The target was a coiled coil domain-containing protein from an unclassified Desulfofustis, possibly a single domain of it. Its binding site was almost entirely helical, with many acidic and polar side chains around a few hydrophobic ones.

Target sequence: MSAKEAYRKEMEVELEVAQVKLKMLRALTASLKLEDGNEHARIIDSAELKVDDMRTRLRKLDRAQGNTWQQVQNGVEEVWAGLQITLNDVHTGFGVK

Starting antibody Fv: VH: EVQLVESGGGLVQPGGSLRLSCAASGYKTKILWGNWVRQAPGKGLEWVGMIVSYEGLKRYNQKFKDRFTISVDKSKNTLYLQMNSLRAEDTAVYYCARNNSRPTVDNLAYWGQGTLVTVSS VL: DIQMTQSPSSLSASVGDRVTITCRASKTISDFLAWYQQKPGKAPKLLIYSANTLSSGVPSRFSGSGSGTDFTLTISSLQPEDFATYYCQQGYGQVWTFGQGTKVEIK

Predicted starting complex, target first:
Amino acid sequence: MSAKEAYRKEMEVELEVAQVKLKMLRALTASLKLEDGNEHARIIDSAELKVDDMRTRLRKLDRAQGNTWQQVQNGVEEVWAGLQITLNDVHTGFGVK
Amino acid sequence: EVQLVESGGGLVQPGGSLRLSCAASGYKTKILWGNWVRQAPGKGLEWVGMIVSYEGLKRYNQKFKDRFTISVDKSKNTLYLQMNSLRAEDTAVYYCARNNSRPTVDNLAYWGQGTLVTVSS
Amino acid sequence: DIQMTQSPSSLSASVGDRVTITCRASKTISDFLAWYQQKPGKAPKLLIYSANTLSSGVPSRFSGSGSGTDFTLTISSLQPEDFATYYCQQGYGQVWTFGQGTKVEIK
């Protein structure tokens, strides 16, 4: 398995874990007060946009030739970094991990 | 391995301004998110703030929010700290640091060696 | 802001001693706690993240424990290279804070 294929599989797993977390967090938002629920929902929406961006970049990874896939990898890592910070924000808002 | 190098420290008078730089080098060494942490002589570590490269999200220790600005130039792979209205108590070594990317991001896995800022008459 | 209080501020120990350092958060931070080692003139080095997970390359004599507000760093058998200052750091909130540090000195 090539380094590119190994990286893609790793990030697809990480993305799936993030999506499961987001589904759980959205369900928890339904139990919050209106004001708290609106803010958490906005943050969750932001995270879901990052998941979509990451999927798009992973599809571009498949099309990258030669060493250019590492430039696409940099973009995936950037979105991943943003997504993880956003997930931490939601977790601290609920007081759970 | 990620290598971070700070520069721009030096002597400055109270009320002055200074911009610190942190260049990331090495293969695949991108500043995806960057932090500044300072340490006054003989004192502990104090988090200044961070920026997330993806969307330019900035977070500050409220102590510095009005005087310090963090930015990133993606094309130069360089993190900046703009410090204004400097005071004697801002004298410190300033480190840049990058978050760990996996499995968690709530810690600082990569550090530069620091640059000294001295605010004195 | 979440305040992090370390104990003790300093300690003296001999090579081979078991050393324990504590860190208390002013509010629950779950397991969002990291430990750093800093030697004079050097940048901090990450030892432990998520309260109890060793960073890559950190010797197994280091361990962390705790959750919520009370956390412990343990060095099971102190080595000459372990004389340093240790910091805890919370990464729970949007504003991160460090403990004031614990200096481990040779006895």

H: and L: mark the antibody's heavy and light chains, and unprefixed residues belong to the target. Numbering is sequential along each chain. All structures and binding outcomes came from computation rather than experiment.

## Candidate 1

H:E55->L was predicted to impair binding severely. In CDR-H2, the glutamate had formed a salt bridge with K50, which leucine cannot do. The candidate could not be placed reliably on the target, suggesting that this charge pair mattered.

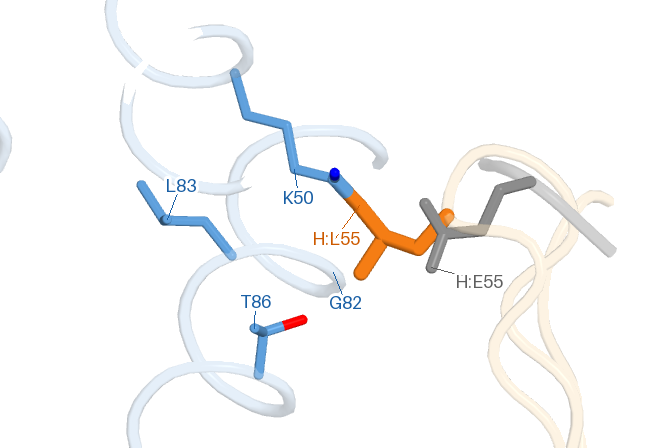
H:E55->L near K50 and T86, with the old side chain gray, the new one orange and target residues blue. In every panel, a dashed line is a polar contact in that particular model; the discussion ignores those that don't recur across predictions.

## Candidate 2

With H:S101->R and L:Y92->L, predicted affinity decreased sharply. The CDR-H3 serine had hydrogen-bonded to W80 through its own backbone, while the CDR-L3 tyrosine lay against T92 and bonded to its backbone. No dependable model of the complex emerged, and the two effects could not be separated.

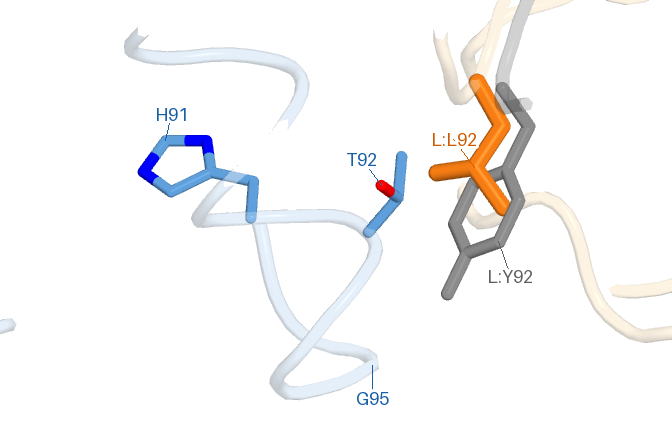
L:Y92->L near H91, T92 and G95, overlaid on the parent's pose.

## Candidate 3

Combining H:Y54->H and H:P103->R was predicted to impair binding greatly. The CDR-H2 tyrosine had rested against K50, E78 and V79 and hydrogen-bonded to D53, whereas the CDR-H3 proline had no stable contact. Histidine may be too short for that role, although the new binding geometry was unresolved.

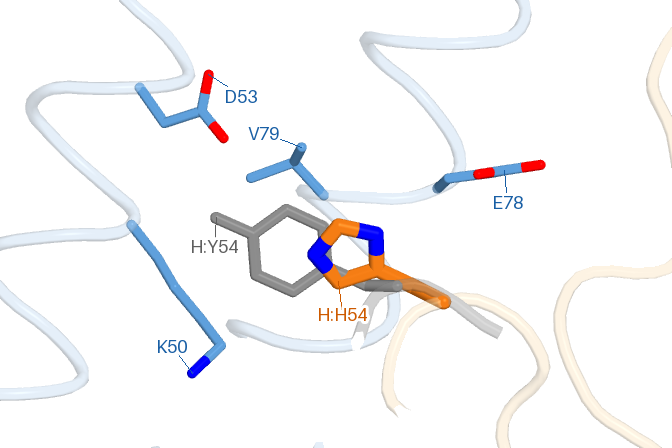
H:Y54->H beside K50, D53, E78 and V79.

## Candidate 4

Predicted affinity decreased steeply with H:E55->Q and L:G93->L, and no reliable placement was found. Glutamine keeps glutamate's shape but lacks the charge that paired with K50, consistent with candidate 1. The CDR-L3 glycine had no lasting contact, but replacing it could also have strained the loop.

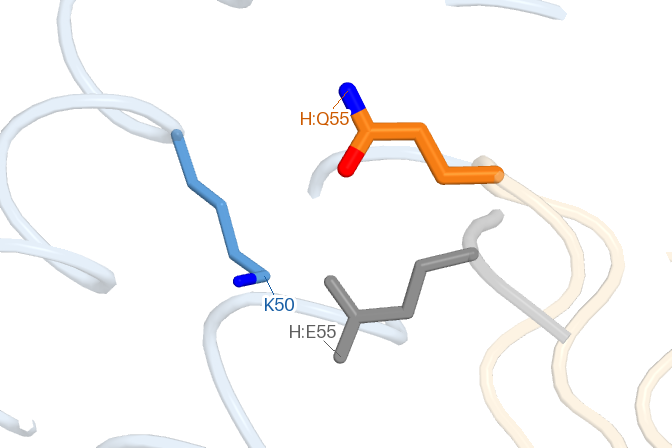
H:E55->Q beside K50.

## Candidate 5

The CDR-L1 mutations L:S30->A and L:D31->G were predicted to impair binding. The serine had only grazed K97, while the aspartate lay against it in a salt bridge. Lost charge or added loop flexibility may have contributed, but the modelled complex was too uncertain to tell.

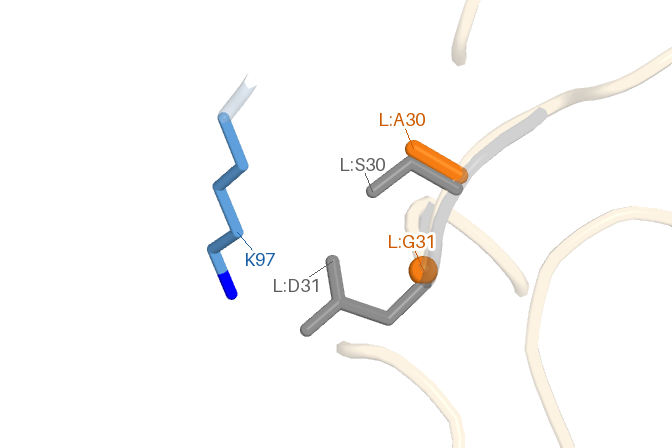
L:S30->A and L:D31->G near K97, overlaid on the parent's pose.

## Candidate 6

H:L32->Y with H:Y54->E produced a large decrease in predicted affinity. The CDR-H1 leucine had leaned on E77 and E78. No trustworthy pose resulted, but exchanging the ring of H:Y54 for a carboxylate near D53 and E78 plausibly cost packing and introduced repulsion.

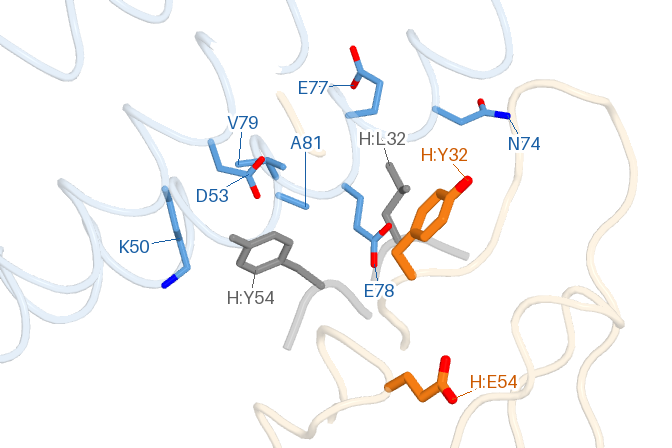
H:L32->Y and H:Y54->E near D53, N74, E77 and E78, overlaid on the parent's pose.

## Candidate 7

For H:V105->I, predicted affinity decreased. This CDR-H3 valine had sat against Q84, and isoleucine adds just one carbon. The candidate's position on the target was uncertain, and the contacts did not explain the loss.

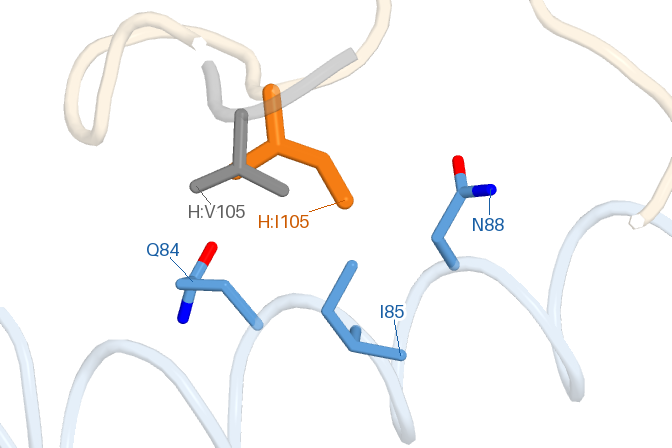
H:V105->I beside Q84, I85 and N88.

## Candidate 8

H:R102->I was predicted to impair binding heavily. From CDR-H3, the arginine had formed salt bridges with E10 and E77 while touching M11. Isoleucine has neither the reach nor the charge for this acidic patch, which probably explains why no convincing pose remained.

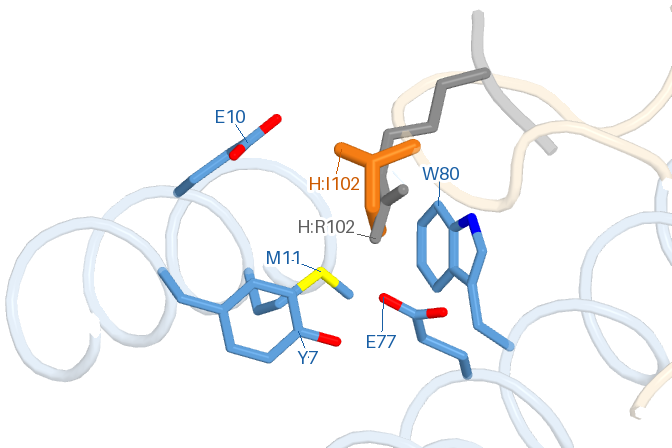
H:R102->I among E10, M11, E77 and W80.

## Candidate 9

Together, H:Y27->F and H:N99->Y decreased predicted affinity. The first removed the CDR-H1 hydroxyl available for hydrogen bonding to Q70. The second put a bulky ring where a CDR-H3 asparagine had just brushed I85. Either could have hurt, and no reliable structure distinguished them.

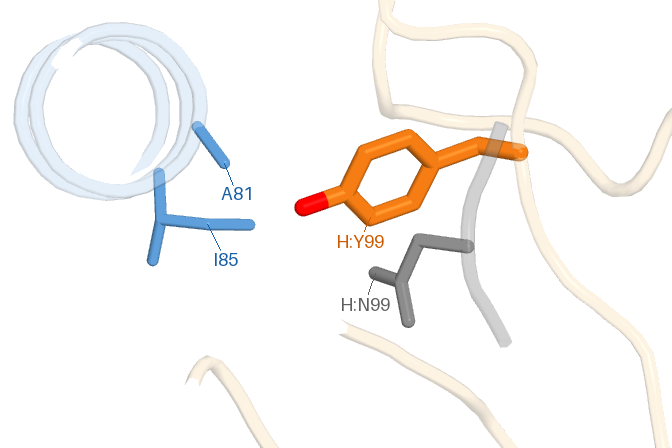
H:N99->Y near A81 and I85.

## Candidate 10

A large decrease in predicted affinity followed H:Y54->M with L:Y92->L. Both replacements were hydrophobic but could not reproduce the tyrosines' side-chain hydrogen bonds, to D53 and the T92 backbone respectively. The pose was again unresolved, and the starting design remained the parent sequence.

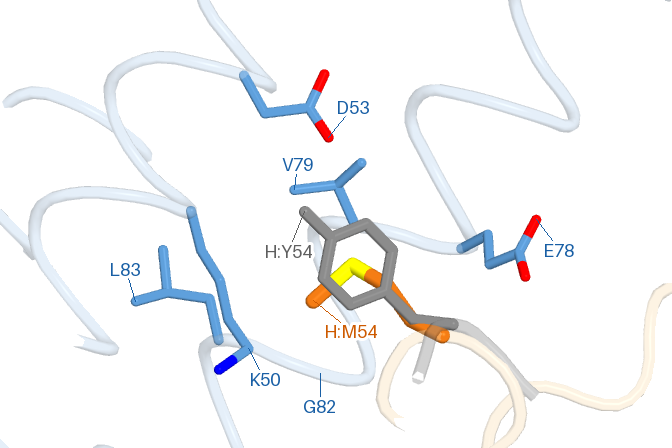
H:Y54->M near K50, D53, E78 and V79, overlaid on the parent's pose.

## Candidate 11

H:L32->Y with L:D31->N was predicted to improve binding. The tyrosine kept leucine's contacts with E77 and E78, added packing against N74, and hydrogen-bonded to that residue's side chain and backbone. H:L57 and H:R59 also came against I85. The asparagine made no consistent contact, so the K97 salt bridge appeared dispensable here.

Neither mutation was tested alone, but the result pointed to H:Y54->E as the likelier problem in candidate 6. This candidate became the parent sequence.

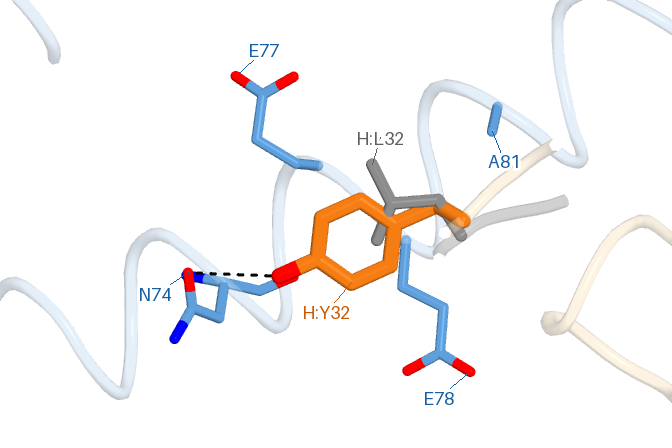
H:L32->Y beside N74, E77, E78 and A81.

## Candidate 12

Predicted affinity decreased with H:M50->F and L:F32->E. In CDR-H2, phenylalanine met I85 as methionine had. In CDR-L1, glutamate skimmed N88, replacing a ring that by then had no persistent contact. Hydrogen bonds appeared from H:S101 to E77 and from the L:Y92 backbone to N88, so the contacts left the decrease unexplained.

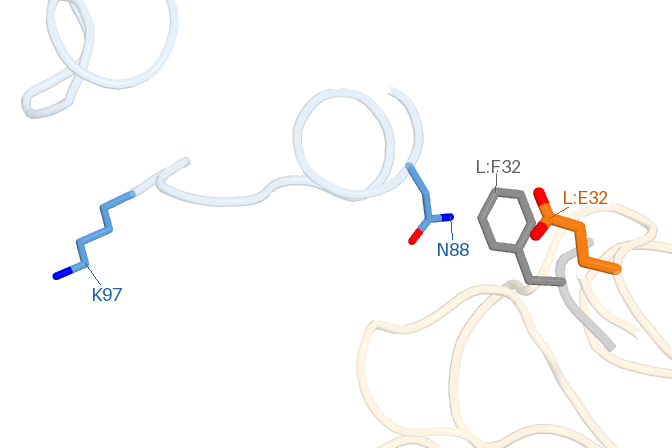
L:F32->E near N88 and K97.

## Candidate 13

The pair H:V105->Y and L:Y92->L was predicted to impair binding. The new tyrosine extended valine's Q84 contact to I85 and N88, hydrogen-bonding to the latter. The leucine packed against H91 and V96 instead of T92, while its backbone bonded to N88 and T92. These broader contacts did not account for the outcome, though both larger residues tried at H:V105 accompanied a decrease.

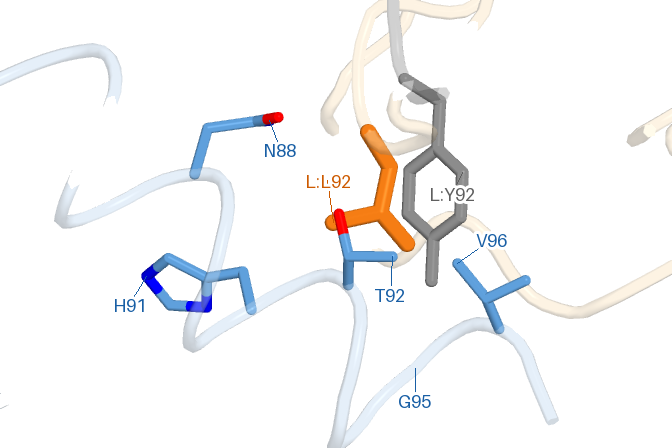
L:Y92->L among N88, H91, T92 and V96.

## Candidate 14

With H:D106->L and L:Q94->K, predicted affinity increased. The CDR-H3 aspartate had not engaged the target consistently, whereas leucine settled against Q84, I85 and N88. The CDR-L3 lysine, like the glutamine before it, scarcely reached D89. L:F32 gained contact with H91, while H:M50 and H:L57 left I85 and H:Y32 lost its bond to the N74 side chain.

Adding nonpolar packing while removing an acid near an acidic target was a plausible cause, though not an isolated one. Both mutations entered the parent sequence.

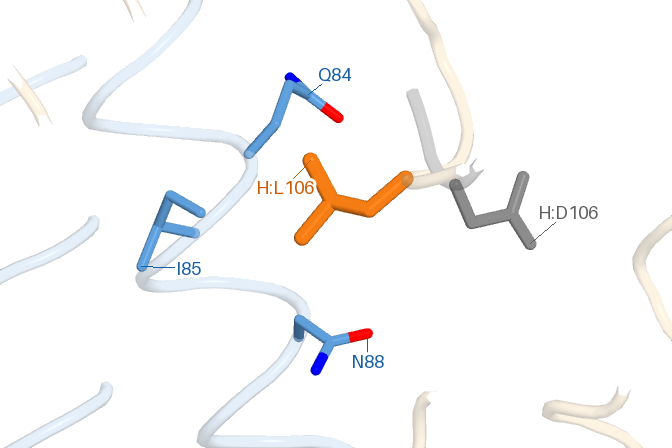
H:D106->L against Q84, I85 and N88.

## Candidate 15

On its own, H:W33->I was predicted to improve binding. In the parent sequence this CDR-H1 tryptophan touched only I85, whereas isoleucine met both A81 and I85. The smaller side chain may have let the loops sit better on the helix.

H:S101 gained a hydrogen bond to E77, H:V105 gained packing on Q84, and H:Y32 switched its bond from the N74 backbone to the side chain. H:L106 lost I85, and L:Y92 lost its bond to the T92 backbone. The mutation was carried forward.

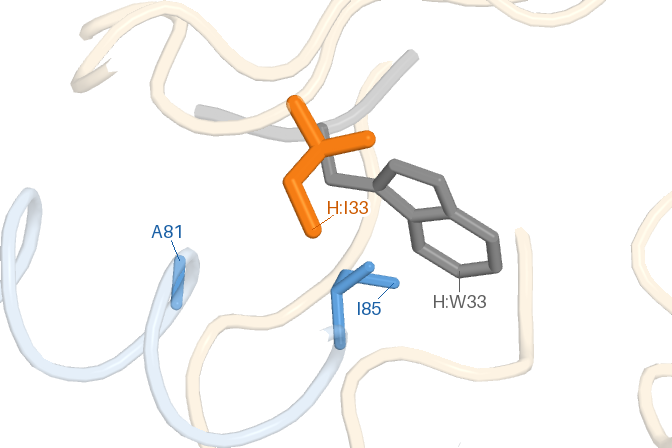
H:W33->I against A81 and I85.

## Candidate 16

H:Y54->H and H:P103->R, applied to this parent sequence, decreased predicted affinity greatly. Histidine still touched E78 and V79 but lost tyrosine's K50 packing and hydrogen bonds with D53 and E78. H:V52 also left I85. The arginine formed a salt bridge with E14, where proline had made no regular contact, and the H:R102 backbone bonded to W80. These gains apparently could not offset the losses, although removing proline may itself have been costly.

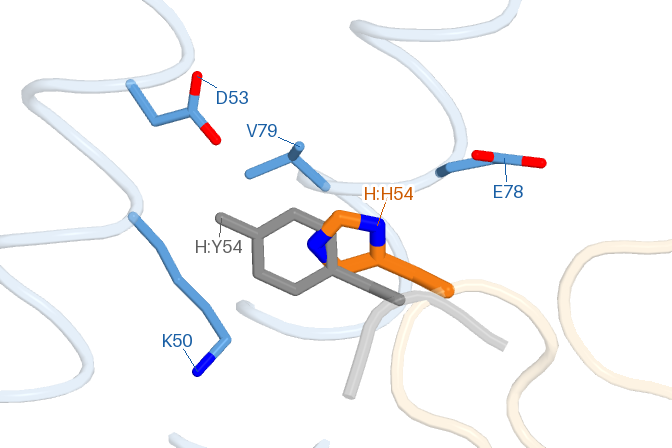
H:Y54->H beside K50, D53, E78 and V79.

## Resulting design

Candidate 15 was the best overall, carrying H:L32->Y, H:W33->I, H:D106->L, L:D31->N and L:Q94->K. Its predicted affinity was far higher than the starting design's, and its interface was modelled with moderate confidence.

Final sequence: VH: EVQLVESGGGLVQPGGSLRLSCAASGYKTKIYIGNWVRQAPGKGLEWVGMIVSYEGLKRYNQKFKDRFTISVDKSKNTLYLQMNSLRAEDTAVYYCARNNSRPTVLNLAYWGQGTLVTVSS VL: DIQMTQSPSSLSASVGDRVTITCRASKTISNFLAWYQQKPGKAPKLLIYSANTLSSGVPSRFSGSGSGTDFTLTISSLQPEDFATYYCQQGYGKVWTFGQGTKVEIK

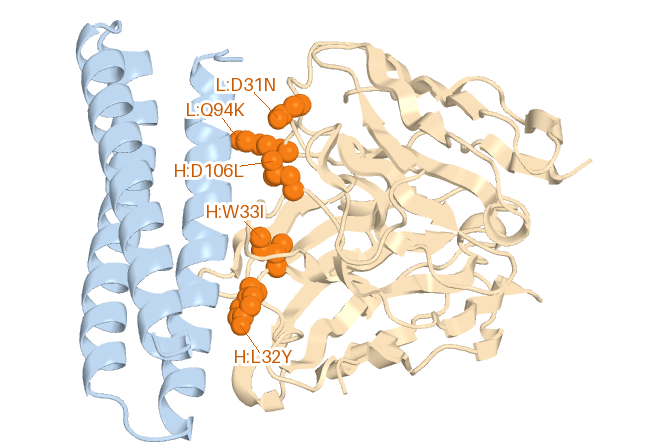
The final complex, with the target pale blue, the binder pale orange and side chains that differ from the start as orange spheres.

The predictions favored an interface led by the heavy chain, with complementary charges around a compact nonpolar patch. The clearest charge preferences were H:E55 opposite K50 and H:R102 opposite E10 and E77. Salt bridges from H:R59 to D89 and framework H:K74 to E78 were present but untested.

Tyrosine, offering both a ring and a hydroxyl, suited H:Y54 beside D53 and H:Y32 beside N74, and was retained at L:Y92 beside T92, although the evidence for each came from paired mutations. The patch formed by A81, Q84, I85 and N88 was best met by modest aliphatic side chains: H:I33, H:V105 and H:L106.

The predictions argued against neutralizing H:E55 or H:R102, replacing H:Y54, enlarging H:V105, or assuming that extra contacts alone make a better binder.